Nanobody variants against an archaeal minor tail protein

This site on an archaeal minor tail protein poses a mixed chemical problem. Aromatic rings and leucines lie among acidic side chains and a glutamine, spread over strands, helices and loops. A binder has to cover greasy surface while leaving polar groups with either water or a partner.

The target sequence: MSLAQAGTVFLRGFEGDWLQFDNCKISVNIRRRITREVKRGGEGDDLVDEGAESAVYSMRGHLGITGYREVLNIFRSAEVWLLDPFTETEIKVAFHRLEYDGDDGAYSFELIEDVI

The starting nanobody (VHH): ELQLVESGGGLVQAGGSLTVSCAASGDVFSIQFMGWSRQAPGKERELVAEIFKSGITIYADTVKGRFTISRDNAKNTLYLQMNSLKPEDTAMYYCAALTPFGVILLSRHWGQGTQVTVSG

Co-folded model of the target and the binder:
Amino acid sequence: MSLAQAGTVFLRGFEGDWLQFDNCKISVNIRRRITREVKRGGEGDDLVDEGAESAVYSMRGHLGITGYREVLNIFRSAEVWLLDPFTETEIKVAFHRLEYDGDDGAYSFELIEDVI
Amino acid sequence: ELQLVESGGGLVQAGGSLTVSCAASGDVFSIQFMGWSRQAPGKERELVAEIFKSGITIYADTVKGRFTISRDNAKNTLYLQMNSLKPEDTAMYYCAALTPFGVILLSRHWGQGTQVTVSG
Repeated sequence: MSLAQAGTVFLRGFEGDWLQFDNCKISVNIRRRITREVKRGGEGDDLVDEGAESAVYSMRGHLGITGYREVLNIFRSAEVWLLDPFTETEIKVAFHRLEYDGDDGAYSFELIEDVI
Repeated sequence: ELQLVESGGGLVQAGGSLTVSCAASGDVFSIQFMGWSRQAPGKERELVAEIFKSGITIYADTVKGRFTISRDNAKNTLYLQMNSLKPEDTAMYYCAALTPFGVILLSRHWGQGTQVTVSG
């Protein structure tokens, strides 16, 4: 059973141990910068490809206040690492956005792949 | 209680091979992943390899392609096969297991270590 199938995701900070997020929904969005221009006298577009953007990972789930405090430490860390469940490799990411609802414990994390 | 006992260390010539083992006993069902770390005299302990419950493996760059981590779930035994050994691989090798502690935290449990010495 893969990490993606089990809904288990691992994050760690700089020189820290892995934190384990069970029942976590994770998705990835990868885009290219493509400009579309109308073909002169024809149907369709001429395409200008300006390159691939970094992958953006979204993590969603629920976490108690104690768990939120641990994630806050990761958010403030010099380096953040994700065990990517789609590729099964360790990747460096920027922890771009951390949202946490204190009423029901819902969280939403946005992580951006740090392509070296 | 979870107990980790390493074995298989010894003296080997450069270019040689050696397998170290770690037997886990006690509360083994809670283990989320295991790994090997090493510490050479006068240096900080460094991660060598990890293997997750899913079978995913991570290696330090210094050992990639030479070392292989594996686990026998039936025997609750972790292995590290070390090939093409170099004198700089000389260190005390420690087994570690990580188990749940709190909501998302893991607690690291260490074995006593086994010495690997590479001569030549």

All structures and outcomes here are computed predictions, assessed at the interface, and none is measured. Numbering runs sequentially along each chain and follows no antibody scheme. Each mutant is made from the best design so far, the incumbent, and compared with it. Replacements are always in the binder, whose binding loops are CDR1, CDR2 and CDR3.

1. Q: What happens with leucine in place of Phe52 and arginine in place of Ile104? A: The modelled interface deteriorates sharply. In the incumbent, Phe52 in CDR2 lies against target Phe10, Trp18 and Leu83, while Ile104 in CDR3 nestles among target residues including Leu19, Phe21 and Leu63. The mutant cannot be placed reliably, but losing a ring and bringing charge into greasy surroundings could both be costly.

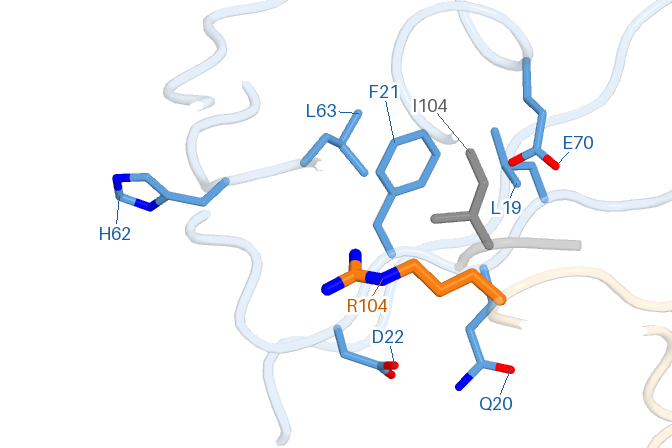
Arginine in place of Ile104, with the old side chain gray, the new one orange and target residues, including Leu19, Phe21 and Leu63, blue. Dashes in these pictures mark polar contacts in a single prediction; the text follows the consensus of the predictions, so the two can differ.

2. Q: How does the binder fare with histidine in place of Ile58 and valine in place of Ile104? A: There is a large predicted loss. Ile58 in CDR2 rests on target Glu90, and histidine is more polar and differently shaped. Valine, one carbon shorter, may underfill the space around position 104, though no dependable model confirms this.

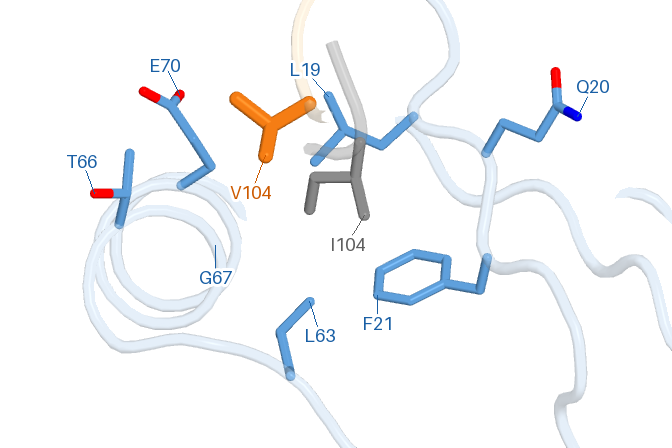
Valine in place of Ile104, overlaid on the incumbent's pose near target Leu19, Phe21 and Leu63.

3. Q: What about methionine in place of Phe33 and leucine in place of Ile56? A: The pair is expected to hurt. Phe33 in CDR1 meets target Trp18, and Ile56 in CDR2 meets target Leu3 and Glu88. Both replacements stay hydrophobic, which suggests a problem of shape, but their contacts are uncertain.

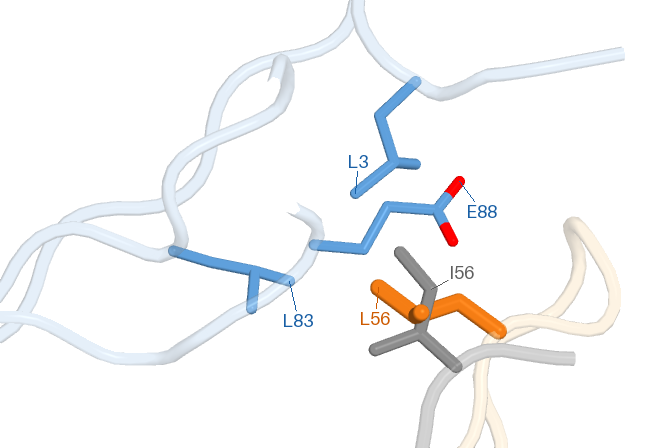
Leucine in place of Ile56, beside target Leu3, Leu83 and Glu88.

4. Q: What follows from aspartate in place of Phe33 and valine in place of Phe52? A: The predicted loss is large. Both original rings lean on target Trp18. The mutant has no settled pose; plausibly, a carboxylate and a small branched side chain cover that indole poorly.

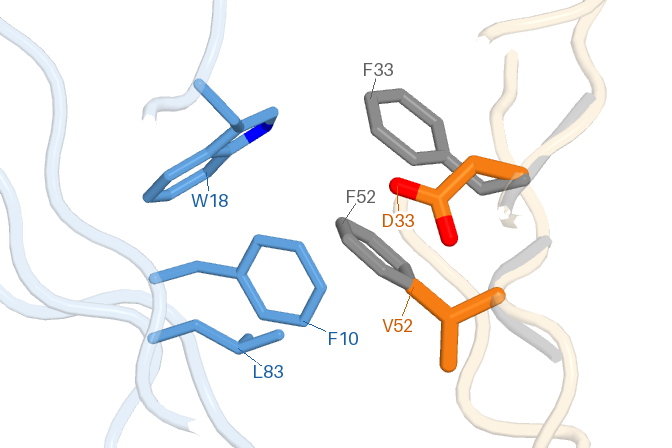
Aspartate at 33 and valine at 52, overlaid on the incumbent's pose near target Phe10, Trp18 and Leu83.

5. Q: What comes of threonine in place of Ile58 and histidine in place of Leu105? A: Together they are expected to hurt badly. Ile58 touches target Glu90, and Leu105 in CDR3 touches target Glu70. Glutamate has a hydrocarbon stem, so a polar neighbour need not suit it better than a greasy one. Without a reliable pose, that reading is tentative.

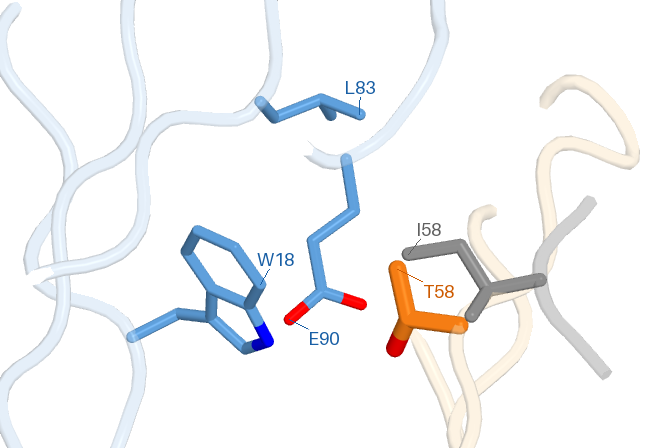
Threonine in place of Ile58, beside target Trp18, Leu83 and Glu90.

6. Q: And histidine in place of Leu105 with tryptophan in place of Leu106? A: The modelled interface deteriorates severely. Leu106 in CDR3 only grazes target Phe10, Trp18 and Gln20, but that need not mean there is room for an indole. The new contacts are unresolved. Histidine at 105 recurs from mutant 5, making it a suspect, although it is not tested alone.

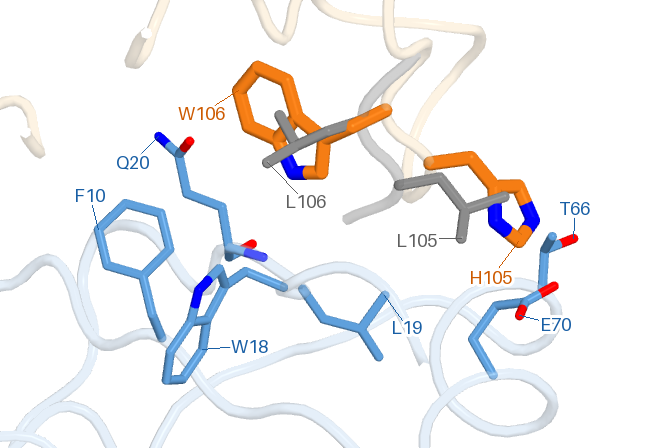
Histidine at 105 and tryptophan at 106, overlaid on the incumbent's pose near target Trp18, Gln20 and Glu70.

7. Q: What is the effect of asparagine in place of Gln32 and tryptophan in place of Phe52? A: A large predicted loss follows. Gln32 in CDR1 hydrogen-bonds to target Gln20, which a shorter amide may fail to reach. Tryptophan may also fit poorly where phenylalanine meets the target's aromatic rings. The model is too uncertain to decide between these ideas.

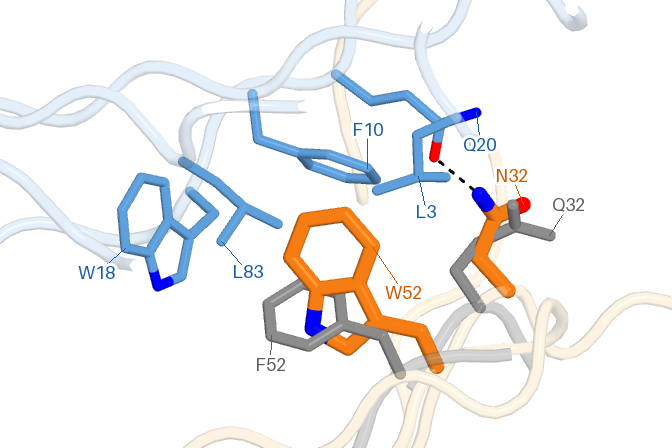
Asparagine at 32 and tryptophan at 52, with target Phe10, Trp18, Gln20 and Leu83.

8. Q: How do arginine in place of Ser54 and leucine in place of Ile104 fare? A: They are expected to hurt greatly. Ser54 in CDR2 merely brushes target Leu3, whereas Ile104 is closely surrounded. Leucine keeps the volume but moves the branch, so exact shape may matter at 104. The arginine could equally be responsible, and neither can be located with confidence.

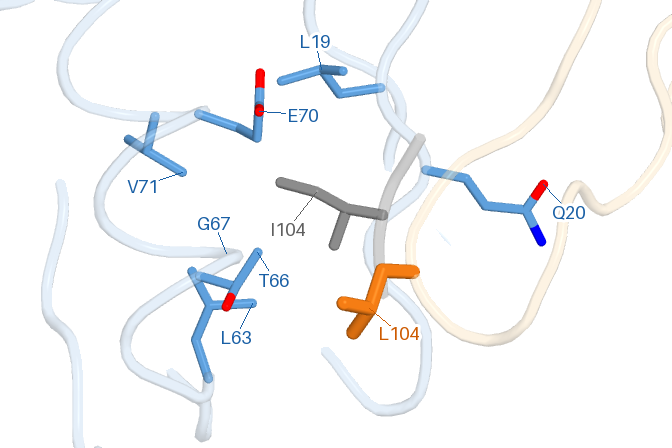
Leucine in place of Ile104, overlaid on the incumbent's pose near target Leu19, Leu63 and Gly67.

9. Q: What happens with leucine in place of Ile56 and phenylalanine in place of Arg108? A: The modelled interface deteriorates markedly. Arg108 in CDR3 forms a salt bridge with target Asp17, which phenylalanine cannot make. No clear pose emerges, and leucine at 56, shared with mutant 3, may contribute too.

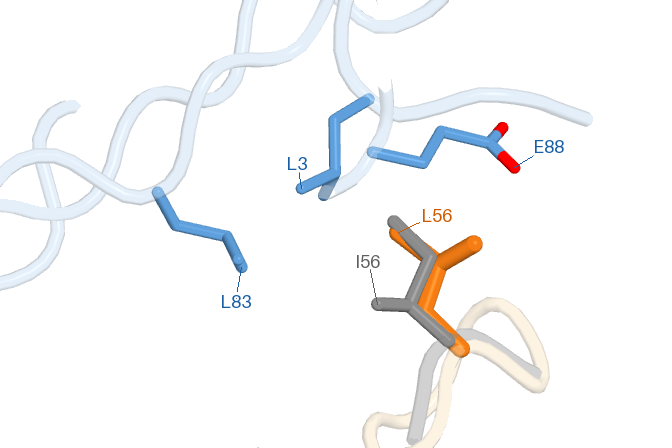
Leucine in place of Ile56, overlaid on the incumbent's pose near target Leu3, Leu83 and Glu88.

10. Q: What about methionine in place of Phe33 and glutamate in place of Ile56? A: This brings a large predicted loss. Mutant 3 differs only in having leucine at 56 and loses less, so glutamate appears the poorer choice. Repulsion from target Glu88 and charge beside target Leu3 are likely reasons, though the mutant's placement is unreliable.

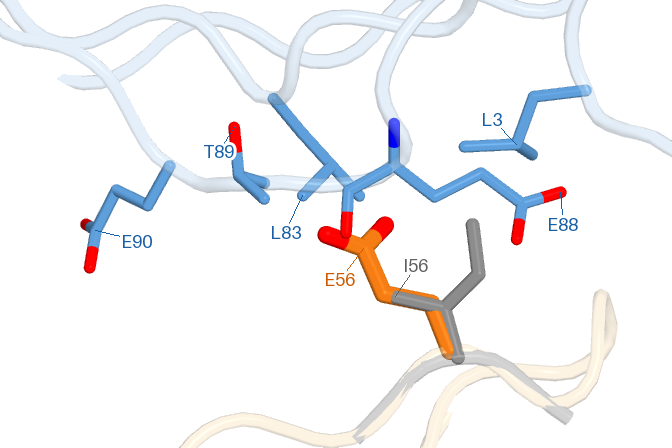
Glutamate in place of Ile56, overlaid on the incumbent's pose near target Leu3, Glu88 and Glu90.

11. Q: What follows from serine in place of Phe52 and phenylalanine in place of Ile58? A: The combination is expected to hurt severely. Serine is probably too small and polar to cover target Phe10, Trp18 and Leu83. A ring at 58 evidently does not rescue the mutant, whose contacts remain undetermined.

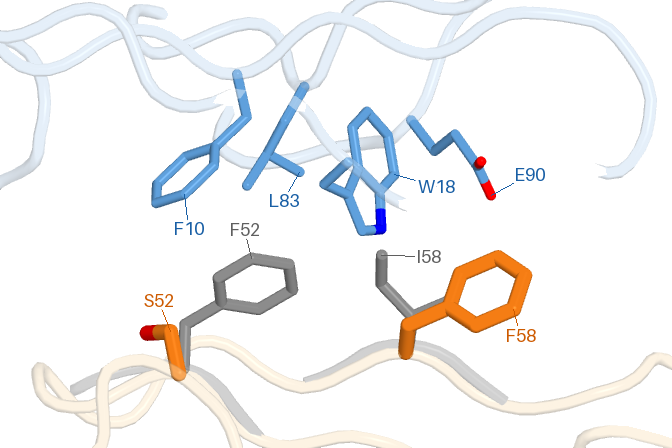
Serine at 52 and phenylalanine at 58, overlaid on the incumbent's pose near target Phe10, Trp18, Leu83 and Glu90.

12. Q: What comes of tyrosine in place of Ser54 and tyrosine in place of Arg108? A: The modelled interface improves, and this mutant becomes the incumbent. Where serine hardly reaches the target, Tyr54 lies across its Met1, Leu3 and Ala6. Tyr108 gives up the salt bridge and only skims target Asp17 and Trp18. Elsewhere, binder Leu98 and Val103 gain contacts, while losses include the hydrogen bond from binder Glu50 to target Trp18. The new coverage at 54 plausibly outweighs the losses, but the replacements are not tested separately.

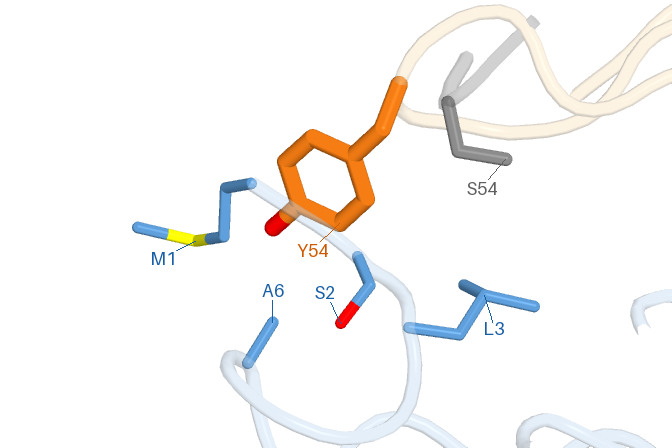
Tyrosine in place of Ser54, beside target Met1, Ser2, Leu3 and Ala6.

13. Q: And histidine in place of Ile56 with tyrosine in place of Ile104? A: The result is a steep predicted loss. Besides its side-chain packing, Ile104 makes a backbone-to-backbone hydrogen bond with target Gln20. A bulky ring could disturb both, and histidine may suit target Leu3 poorly. There is no trustworthy pose to check against.

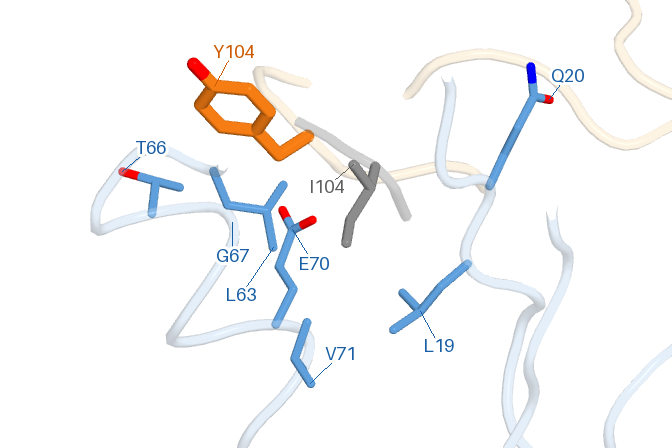
Tyrosine in place of Ile104, overlaid on the incumbent's pose near target Leu19, Gln20 and Leu63.

14. Q: What is the effect of isoleucine in place of Phe33 and alanine in place of Phe101? A: There is a predicted gain, and both are carried forward. Ile33 touches target Phe10 and Trp18, as the incumbent's phenylalanine does, while position 101 in CDR3 has no lasting target contact before or after. Binder Glu50 regains its hydrogen bond to target Trp18, and binder Ile58 trades target Leu83 for Glu90. The replaced residues' own contacts do not explain the gain; a subtle reseating may.

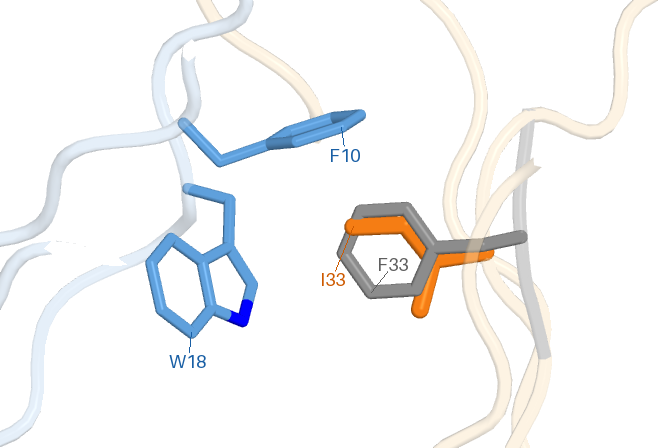
Isoleucine in place of Phe33, beside target Phe10 and Trp18.

15. Q: How do histidine in place of Gln32 and phenylalanine in place of Ser107 fare? A: The modelled interface deteriorates greatly. Histidine may not reproduce glutamine's hydrogen bond to target Gln20. Ser107 in CDR3 sits at the fringe of target Asp17, where a large ring could intrude. Both are guesses, since the mutant's pose is uncertain.

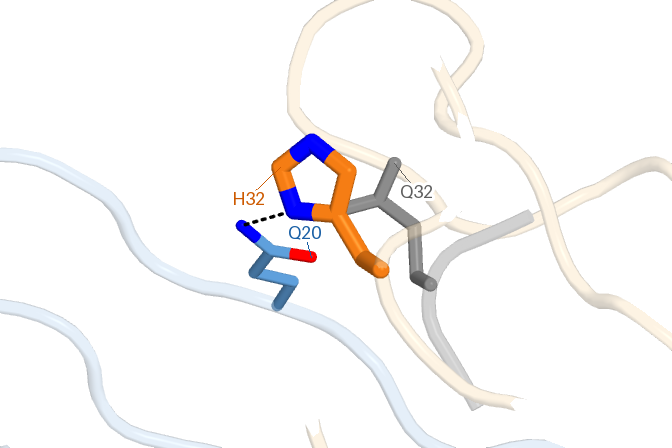
Histidine in place of Gln32, beside target Gln20.

16. Q: What happens with glycine in place of Val103 and arginine in place of Tyr108? A: The pair is expected to help, and both pass into the incumbent. Val103 in CDR3 rests on target Thr66 and Gly67, with a backbone hydrogen bond to target Glu70; glycine gives these up and just brushes target Gln20. Arg108 restores the salt bridge to target Asp17. That charge pair is a likely contributor, though glycine's backbone freedom may matter as well.

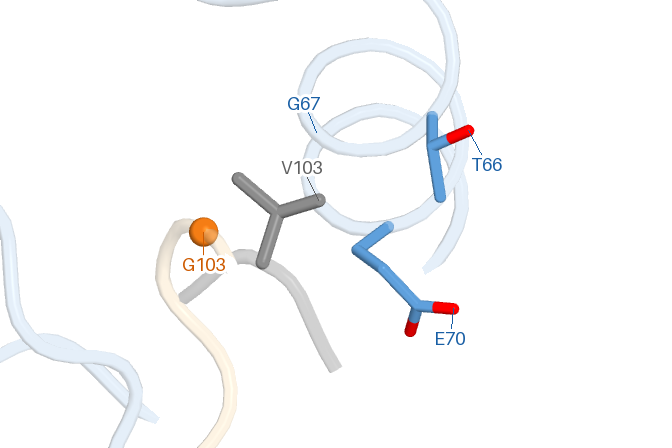
Glycine in place of Val103, with target Thr66, Gly67 and Glu70.

17. Q: What about methionine in place of Glu50 and asparagine in place of Ile56? A: A heavy predicted loss results. Met50 in CDR2 touches target Trp18 but lacks glutamate's hydrogen bond to it. Asn56 stays against target Leu3 and Glu88, even hydrogen-bonding to the latter, yet no longer reaches target Leu83. The new bond and some added CDR3 packing apparently cannot repay what is lost.

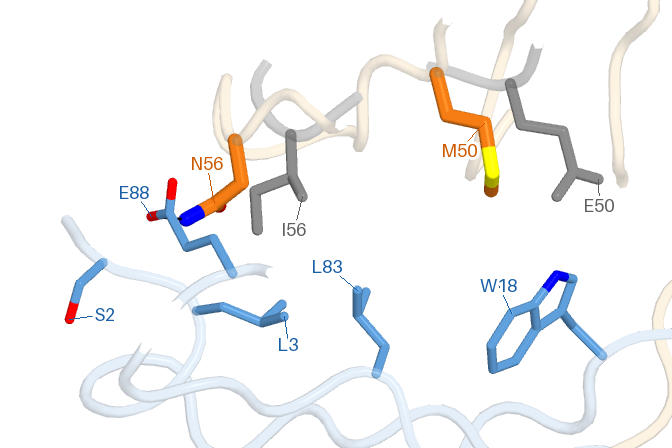
Methionine at 50 and asparagine at 56, with target Leu3, Trp18, Leu83 and Glu88.

18. Q: What follows from aspartate in place of Ile56 and asparagine in place of Arg108? A: They are expected to hurt badly. Aspartate would bring negative charge toward target Glu88, while neutral asparagine cannot form a salt bridge with target Asp17. Both changes seem ill suited to an acidic surface, although the mutant cannot be positioned reliably.

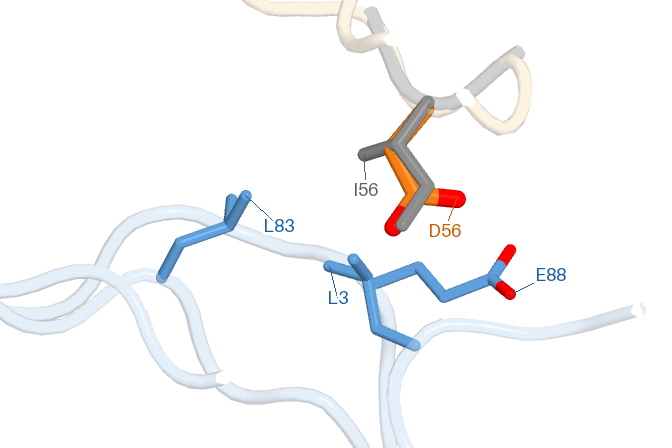
Aspartate in place of Ile56, overlaid on the incumbent's pose near target Leu3, Leu83 and Glu88.

19. Q: What comes of tryptophan in place of Ile104 and asparagine in place of Leu106? A: The modelled interface deteriorates sharply. Trp104 still meets target Leu19, Phe21 and Gly67 and adds Glu70, but loses Leu63 and Gln20, including the backbone hydrogen bond. It may be too large to seat as isoleucine does. Asn106 exchanges leucine's packing against target Trp18 and Gln20 for a hydrogen bond to the Trp18 backbone, possibly another poor trade.

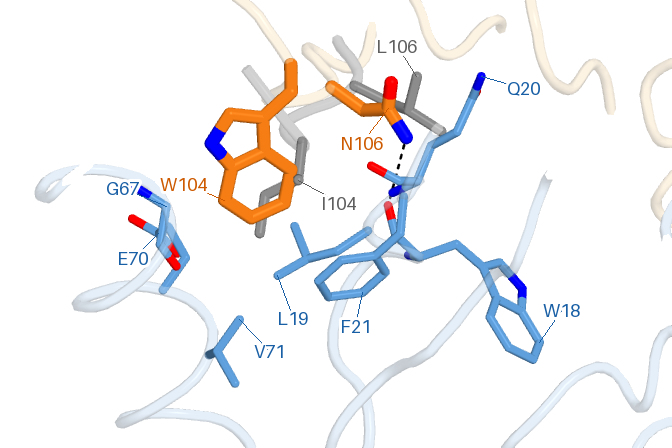
Tryptophan at 104 and asparagine at 106, with target Trp18, Leu19, Gln20 and Phe21.

The best design overall is mutant 16, a large predicted gain over the start, with a confidently modelled interface. It carries isoleucine in place of Phe33, tyrosine in place of Ser54, alanine in place of Phe101 and glycine in place of Val103.

Its sequence: ELQLVESGGGLVQAGGSLTVSCAASGDVFSIQIMGWSRQAPGKERELVAEIFKYGITIYADTVKGRFTISRDNAKNTLYLQMNSLKPEDTAMYYCAALTPAGGILLSRHWGQGTQVTVSG

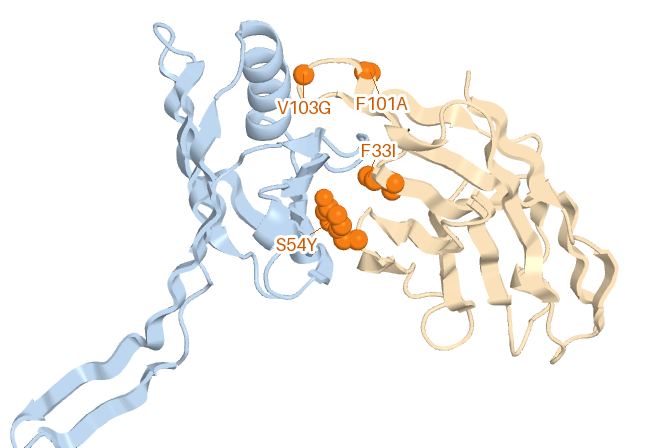
The whole final complex, with the target pale blue, the binder pale orange and side chains that differ from the start as orange spheres.

The predictions favor a binder that covers this target's hydrophobic patches with closely fitted side chains. Binder Ile104 sits among target Leu19, Phe21 and Leu63 and pairs its backbone with target Gln20. Binder Phe52 and Ile33 cover target Phe10 and Trp18, and position 33 need not be aromatic. Binder Tyr54 and Ile56 extend the coverage around target Leu3, with aliphatic support from binder Ile58, Leu105 and Leu106. Small residues are accommodated at 101 and 103.

The favored polar links join binder Gln32 to target Gln20, binder Glu50 to target Trp18, and binder Arg108 to target Asp17. The predictions disfavor reshaping 52 or 104, placing acid at 33 or 56, exchanging aliphatic contacts for polar ones, and replacing the hydrogen-bonding residues at 32 and 50. Because every mutant carries a pair of replacements, these preferences are best supported where they recur, at binder positions 52, 56 and 104.